Designing a Minibinder for a SOUL Heme-Binding Protein

The target is a SOUL heme-binding protein from Flavobacteriales, possibly a single domain of it. The site combines hydrophobic side chains on helices and strands with loops bearing polar and charged groups. The binder is a three-helix minibinder of 65 residues. All structures and binding outcomes here are computed predictions, not laboratory measurements.

Target sequence: MIKFKILFTFLLLNTSIAMSQKYETQEYKIVDQIDKVEIRYYPSAAMIKVSADMGRNNNFGKLFRYIAGGNKSAEKIAMTTPVYMSNDNRTMEFVLPRKFISNDAPVPIDSDVETYISEPKYFAAIRYSGYSNERKEKQYKEQLINAIEEGKLKVLSDHYVLSYDGPTKFYNRRNEILIQVNYSD

Starting binder: MSEDDKELLRLLIKARKKAREGSPEFDKVYNQIRDLTIKVLGIVPTMGEMFLVFPEGLEEITAME

The predicted pose of the binder on its target:
């Protein structure tokens, strides 16, 4: 009750906040299905990535700095979903707004922050609901790997954990585990 | 707006400023936001989930004020 009332009031009292929490989402095409695992084609996208030797807060701060205007152009950049976390939590990345496919993204100030255009690739993906935690991540990763093996696909990357929702969304939450695979139509 | 909602907004504005400055104080502010989120929601958010609590809408709220 109190949790919903507090965060519910925050979300409902400000239409701009509610509208801005609908982030642009990375596009993909579903090209196959193995049980509850989707095989997806991801076209090229403008990406931002941070990799650091330090703890998780450091990666967060560097990436947040960049989108908040801490780049060489002082440009504030809209957030998108999903947010990718590497399996070792050393890398965080997400897609930049679509306009940066054909226009140069602002140059990062931090040497650990990189923008790039991704290569087209295939991912095997499994979705799960609720709040994410290590137990669920392990469980759904195992299901994902089993489906990849069943589909006789080759694993090409470590797994990523994807977040689509901040902590204030209580229902219809979307989390995913992705692994890059070989695939050919 | 509740006292926790006002504090969350204040901390989000502060975090944004500290991030743009490249200030080491950002880590302290991030932890304050995380602790408040745990207090209010009763769950421990992942780093990816925490990142999504800082939407561009914070800028839009500021611009509308």
């Amino acid at each position: 009750m109190i949790k919903f009332k507090i965060l519910f009031t925050f979300l409902l009292l400000n239409t701009s906040i509610a509208m801005s929490q609908k982030y642009e989402t990375q596009e993909y095409k579903i090209v196959d299905q193995i049980d509850k695992v989707e095989i997806r084609y991801y076209p090229s996208a403008a990406m931002i990535k941070v990799s650091a030797d330090m703890g998780r807060n450091n990666n967060f701060g560097k990436l947040f700095r960049y989108i908040a205007g801490g780049n060489k152009s002082a440009e504030k950049i809209a957030m998108t979903t999903p947010v990718y976390m590497s399996n070792d939590n050393r890398t965080m990345e997400f897609v930049l707004p679509r306009k940066f496919i054909s226009n140069d993204a602002p140059v990062p100030i931090d040497s650990d922050v990189e923008t790039y255009i991704s290569e087209p690739k295939y991912f095997a993906a499994i979705r799960y609901s609720g709040y994410s935690n290590e137990r669920k991540e392990k469980q759904y990763k195992e299901q994902l790997i089993n489906a990849i093996e069943e589909g006789k696909l080759k694993v090409l990357s470590d797994h990523y954990v994807l977040s689509y929702d901040g902590p204030t969304k209580f229902y219809n939450r979307r989390n995913e585990i992705l692994i890059q695979v070989n695939y050919s139509d | 707006m509740s006292e926790d909602d006002k504090e969350l907004l204040r901390l989000l504005i502060k975090a944004r400023k500290k991030a743009r400055e490249g200030s080491p104080e950002f880590d302290k502010v991030y932890n304050q936001i995380r602790d408040l989120t745990i207090k209010v929601l009763g769950i421990v958010p992942t780093m990816g989930e925490m990142f999504l609590v800082f939407p561009e809408g914070l800028e839009e709220i500021t611009a509308m004020e």

Each mutant is made from the running best and compared with it. Swaps always refer to the binder.

Q: Binder Y30, in helix 2, rests against target N57 and F60. What does Y30R do?

A: Predicted affinity falls sharply, and the mutant cannot be placed reliably. A flexible, charged arginine is probably a poor substitute for a ring beside target F60.

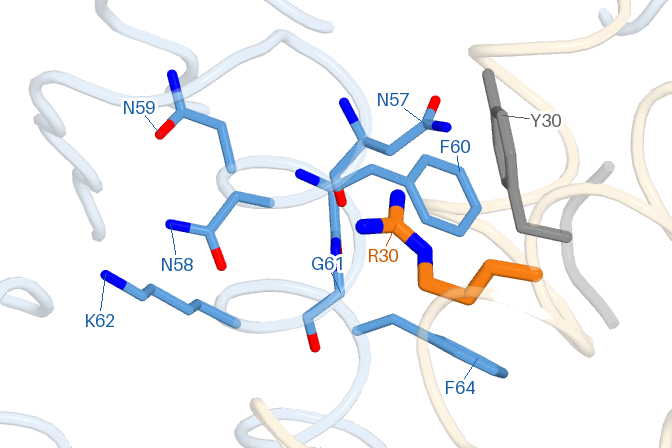
Y30R is overlaid on the earlier pose near target N57 and F60, with the old side chain gray, the new one orange and target residues blue. These views use one predicted model apiece and draw its polar contacts as dashes; the text goes by what most predictions agree on, which may be fewer bonds.

Q: Binder M47, in helix 3, touches target R56, F60, M85 and M92, while binder V53 meets target P167. Binder V40 and E60 have no lasting contacts. How does V40I+M47R+V53F+E60V fare?

A: It is predicted to improve binding and becomes the running best. Binder R47 hydrogen-bonds to the backbone of target G55 and N89 while still touching target M85, and binder F53 covers target P167 and T168. The other two positions still lack steady partners. The new bonds or broader packing may help, but no swap can be credited alone.

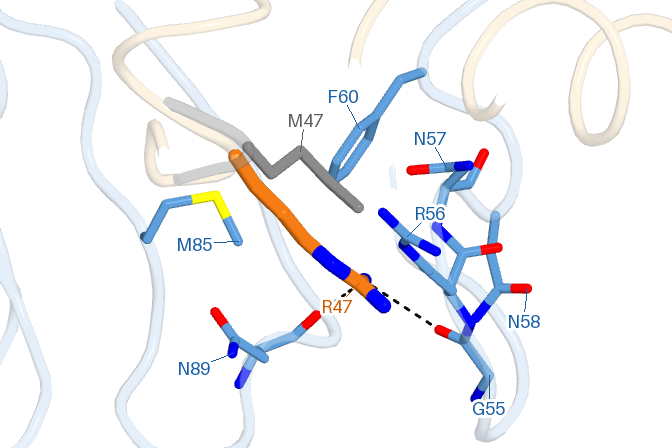
M47R is shown with target G55, F60, M85 and N89.

Q: The binder's new F53 lies on target P167 and T168. What if F53Y adds a hydroxyl?

A: Predicted affinity rises, and the swap is carried forward. The tyrosine touches only target P167, while elsewhere binder R16 reaches target F64 and binder D27 bonds to the backbone of target N57. The hydroxyl has no evident partner, so the benefit may come from how the whole binder settles.

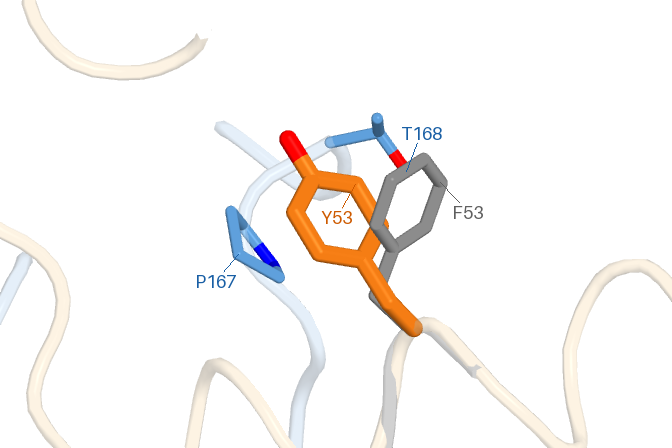
F53Y is shown beside target P167 and T168.

Q: Binder E56, in helix 3, hydrogen-bonds to target T168 and, through its own backbone, to target Y23. What follows from E56Q?

A: The swap is expected to reduce affinity. Glutamine leans on target Y23 without either bond, and binder D27 loses bonds to target N57 and N58. Glutamate may be the better acceptor for the hydroxyl of target T168.

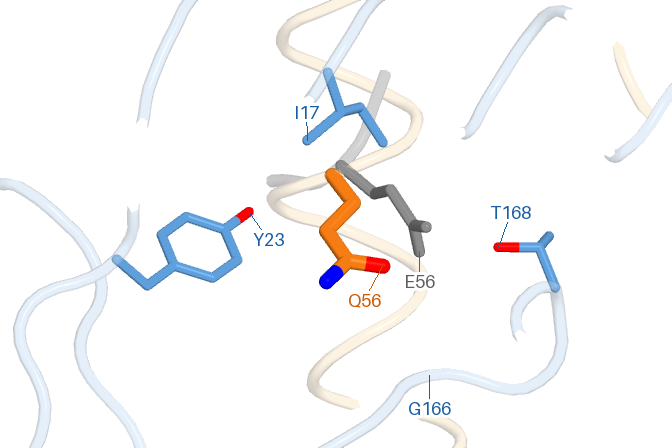
E56Q appears near target Y23 and T168, with the old binder overlaid on the new pose.

Q: Binder E49, also in helix 3, forms a salt bridge with target R173 and a hydrogen bond to the backbone of target S132. What about E49Q?

A: This mutant is expected to be a much weaker binder, and its placement is uncertain. Glutamine keeps the size but drops the charge, which suggests that the salt bridge matters.

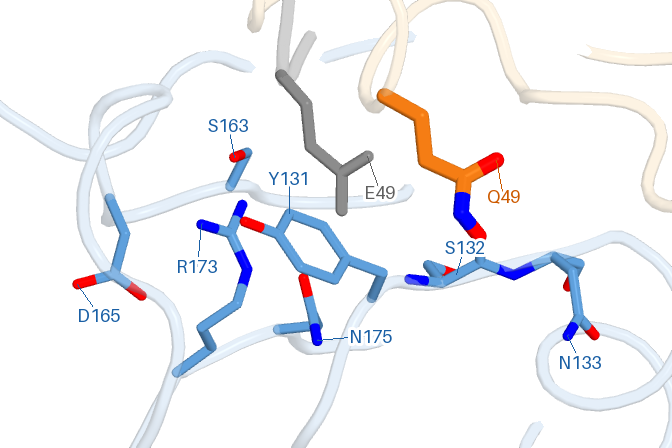
E49Q is shown with target S132 and R173.

Q: Binder D27 bonds to target N57 and N58, binder E49 pairs with target R173, and binder Y53 touches target P167. Binder L52 nestles among target M79, V83, S163, Y164 and D165. What does D27N+E49K+L52K+Y53Q do?

A: It is predicted to impair binding severely, leaving no dependable pose. One lysine would face a positive arginine and the other a partly hydrophobic pocket. Both are plausible causes, though the four effects cannot be separated.

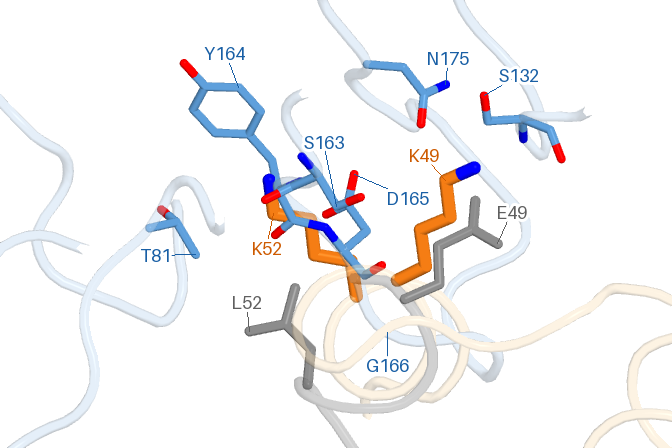
L52K and E49K are overlaid on the earlier pose near target S132, S163, Y164 and D165.

Q: Suppose only binder L52 changes, in its pocket beside target M79 and V83. How does L52Q fare?

A: Predicted affinity falls steeply, and no clear binding arrangement emerges. Even an uncharged polar group seems unable to replace leucine's hydrophobic packing.

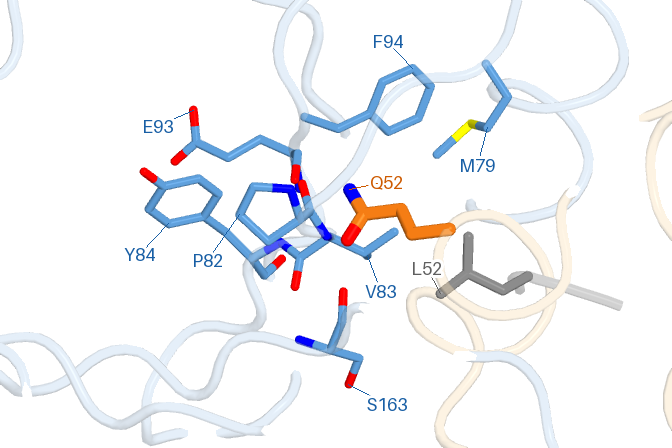
L52Q is overlaid on the earlier pose near target M79, V83 and S163.

Q: Binder A19 touches target G61 and binder F54 touches target F64, while binder D27 and E49 make the polar links already described. What comes of A19M+D27N+E49L+F54L?

A: The set is predicted to diminish binding greatly, with no trustworthy pose. Losing the salt bridge could suffice, judging by E49Q, but the other swaps may contribute.

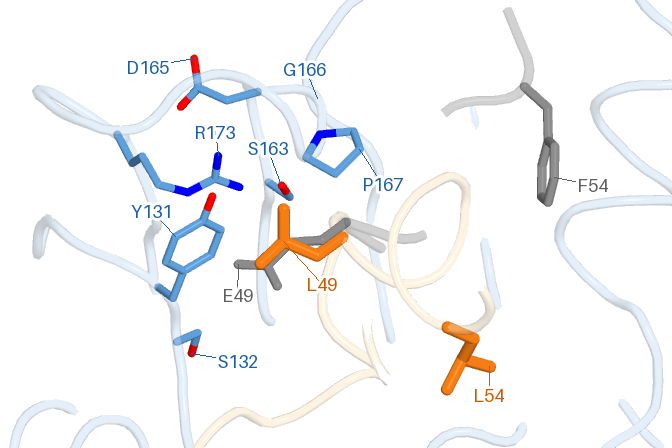
E49L and F54L are shown with target S132, P167 and R173.

Q: Binder P24 grazes target N58, and binder Y30, T46 and F54 meet target N57, S132 and F64, respectively. What happens with P24T+Y30T+T46H+F54L?

A: A far weaker binder is expected, and its position is unresolved. Removing two aromatic rings may strip away packing, and histidine may crowd the loop contact, but the cause is not isolated.

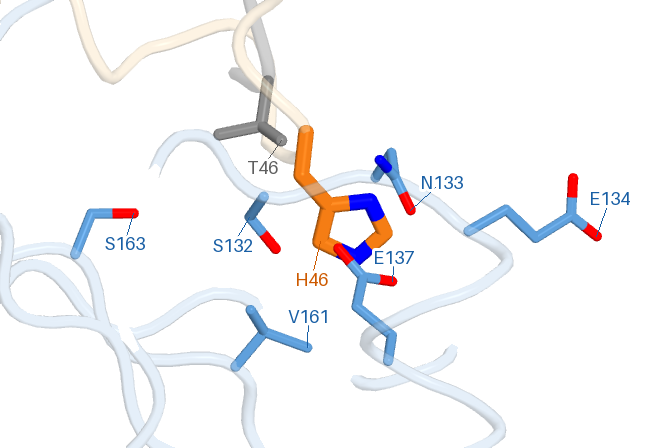
T46H is overlaid on the earlier pose near target S132, N133 and E137.

Q: Binder G48, in helix 3, lies just within reach of target V83, M85, M92 and S163. What does adding a side chain with G48M do?

A: Predicted affinity drops a long way, and the binder finds no convincing seat. Glycine probably lets the helix approach the target's strands more closely than methionine allows.

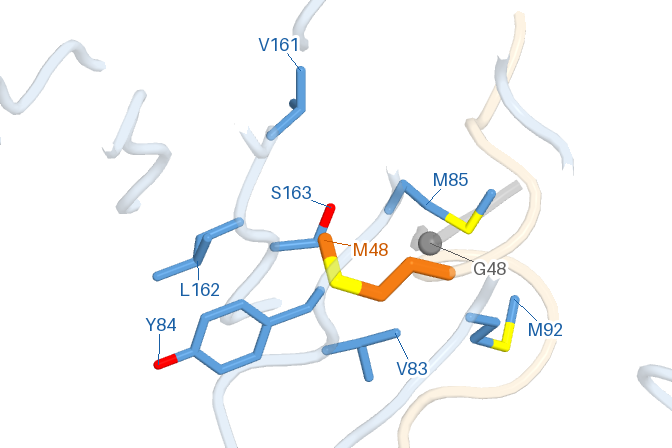
G48M is overlaid on the earlier pose among target V83, M85, M92 and S163.

Q: Binder E21, in helix 1, brushes target R65. How does E21Y compare?

A: It is expected to reduce affinity markedly. Tyrosine lies against target G61 and R65, but binder A19 loses target G61 and binder R16 loses target F64. The ring may displace its neighbours, and a favorable negative charge near target R65 may be missed.

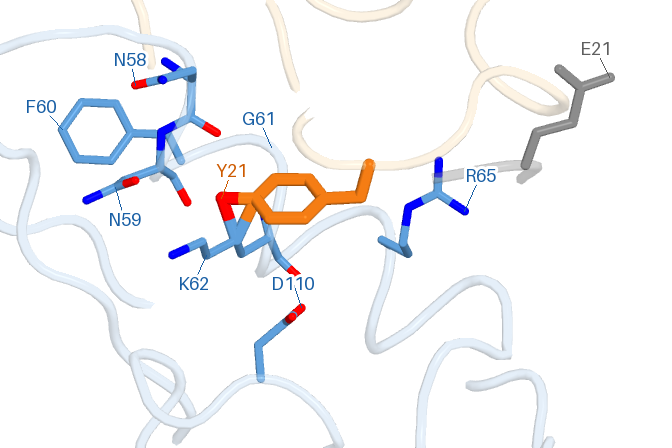
E21Y appears near target G61 and R65, with the old binder overlaid on the new pose.

Q: Binder F51 sits among target L63, F64, M79, M92 and F94. Binder E21 and E49 face target R65 and R173, respectively, and binder L58 has no steady partner. What about E21D+E49F+F51G+L58E?

A: It is predicted to impair binding heavily, and no reliable complex forms in the model. Emptying a hydrophobic pocket while removing the salt bridge is a likely explanation, though each swap's share is unknown.

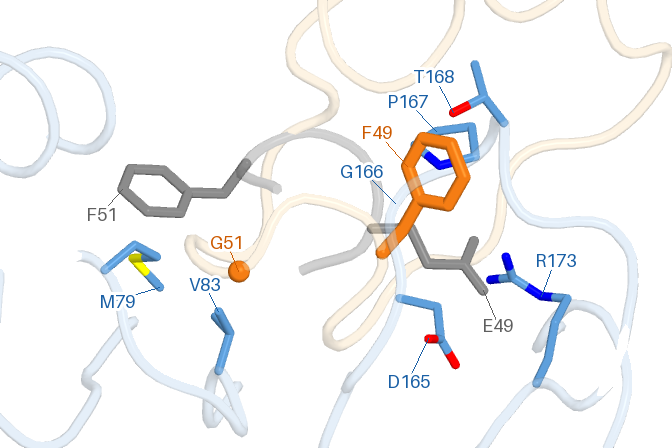
F51G and E49F are overlaid on the earlier pose near target M79, V83 and R173.

Q: Binder I43, in the loop before helix 3, rests on target Y131. What does I43W bring?

A: Predicted affinity falls sharply, with the pose left in doubt. Tryptophan is also hydrophobic, but may be too bulky for this spot.

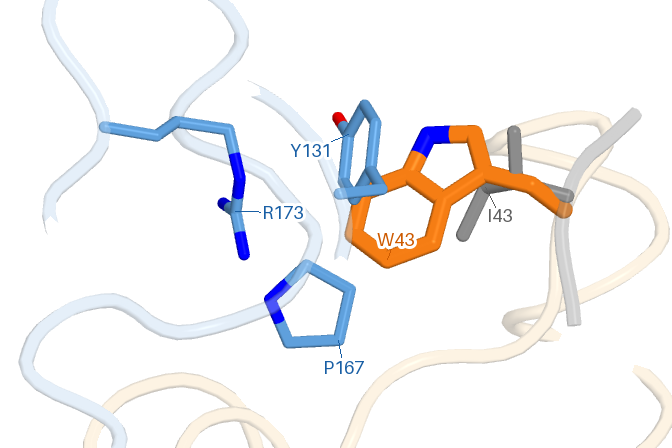
I43W is overlaid on the earlier pose near target Y131, P167 and R173.

Q: Binder R16, in helix 1, lies along target F64. What is the effect of R16Y?

A: The mutant is expected to be a weaker binder. Tyrosine contacts target A68 instead, binder D27 loses a bond to target N57, and binder R47 loses its bond to target N89. New packing elsewhere apparently does not compensate.

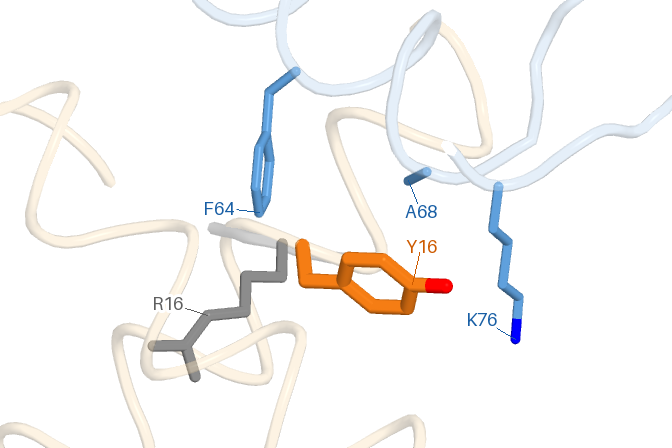
R16Y is shown with target F64, A68 and K76.

Q: Return to binder E56 and its bonds to target Y23 and T168. How does E56Y fare?

A: It is predicted to diminish binding. Like glutamine, tyrosine touches target Y23 but makes neither bond, and binder D27 again loses bonds. Both results suggest that packing here does not replace the polar links.

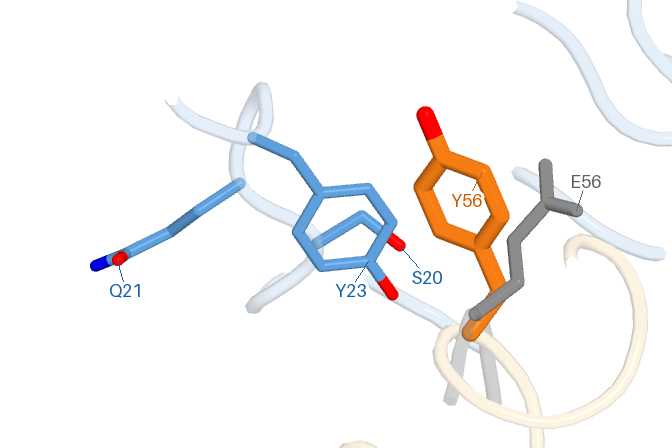
E56Y appears near target S20, Q21 and Y23, with the old binder overlaid on the new pose.

Q: Binder V44, a loop residue, only skims target S132. What does V44Y do?

A: Predicted affinity falls substantially. Tyrosine makes the same faint contact, while binder R16, A19 and F26 lose their respective contacts with target F64, G61 and N57. The local contacts do not explain so large an effect.

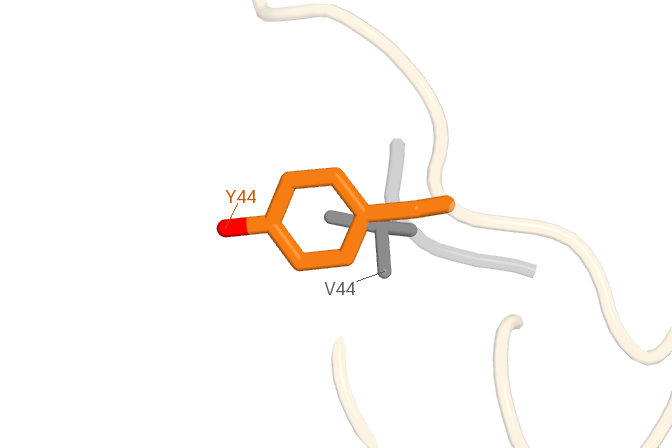
V44Y is shown with no target residue close enough to draw.

Q: Binder P55, in helix 3, now touches target F64, I67 and M79. What happens with P55L?

A: The swap is predicted to boost binding greatly and joins the running best. Leucine keeps those partners and also reaches target F94. The pose shifts: some helix 1 and helix 2 contacts go, while binder A19 and R20 gain hydrogen bonds to target R65 and A68, respectively. Leucine probably fills the hydrophobic patch better, and replacing proline may also relax the helix.

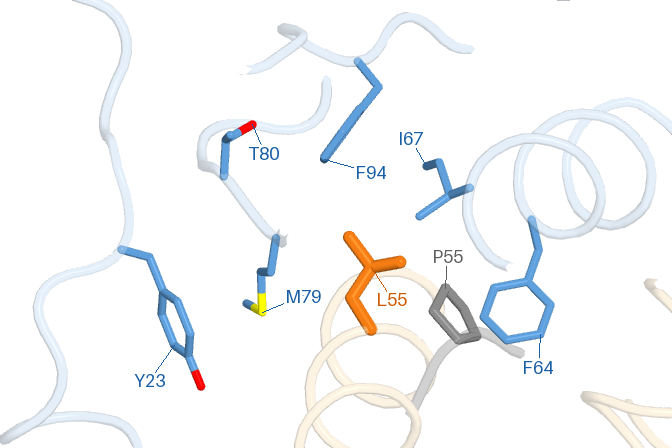
P55L is shown among target F64, I67, M79 and F94.

Q: In this pose, binder R47 hydrogen-bonds to target N59 and lies against target F60 and M85. What does R47K change?

A: Predicted affinity is essentially unchanged, so arginine stays. Lysine keeps these contacts and adds target M92, suggesting that either long, positive side chain can serve.

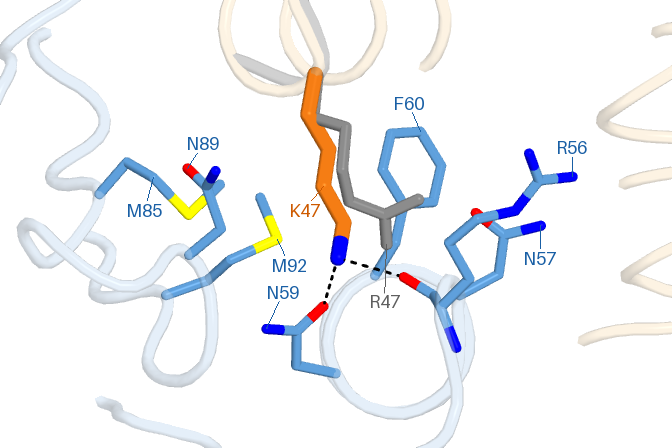
R47K is shown with target N59, F60, M85 and M92.

The best design overall carries V40I+M47R+V53Y+P55L+E60V and is expected to be a far stronger binder than the starting design.

Final binder: MSEDDKELLRLLIKARKKAREGSPEFDKVYNQIRDLTIKILGIVPTRGEMFLYFLEGLEVITAME

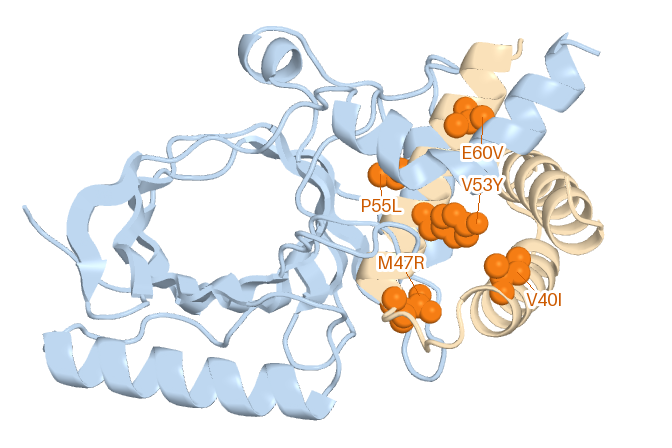
The final complex is shown with the target pale blue, the binder pale orange and the side chains that differ from the start as orange spheres.

For this target, the predictions favor a binder whose helix 3 presents a hydrophobic face. Leucine at binder position 52 suits target M79 and V83, and leucine at 55 suits target F64, I67, M79 and F94. Binder F51 and F54 add aromatic packing around target F60 and F64, though they change only in combined mutants. Binder Y30 extends this surface, and tyrosine is preferred over phenylalanine at binder position 53, beside target P167.

Around that core, the predictions favor glutamate at binder position 49, facing target R173, and either arginine or lysine at 47. Glutamate also fares best at binder position 56, although those comparisons precede the pose shift. They disfavor removing the charge at binder position 49, placing a polar group at 52 or arginine at 30, and adding bulk at 43, 44 or the glycine at 48. Tyrosine at binder position 16 or 21 is likewise disfavored, even though it makes new contacts.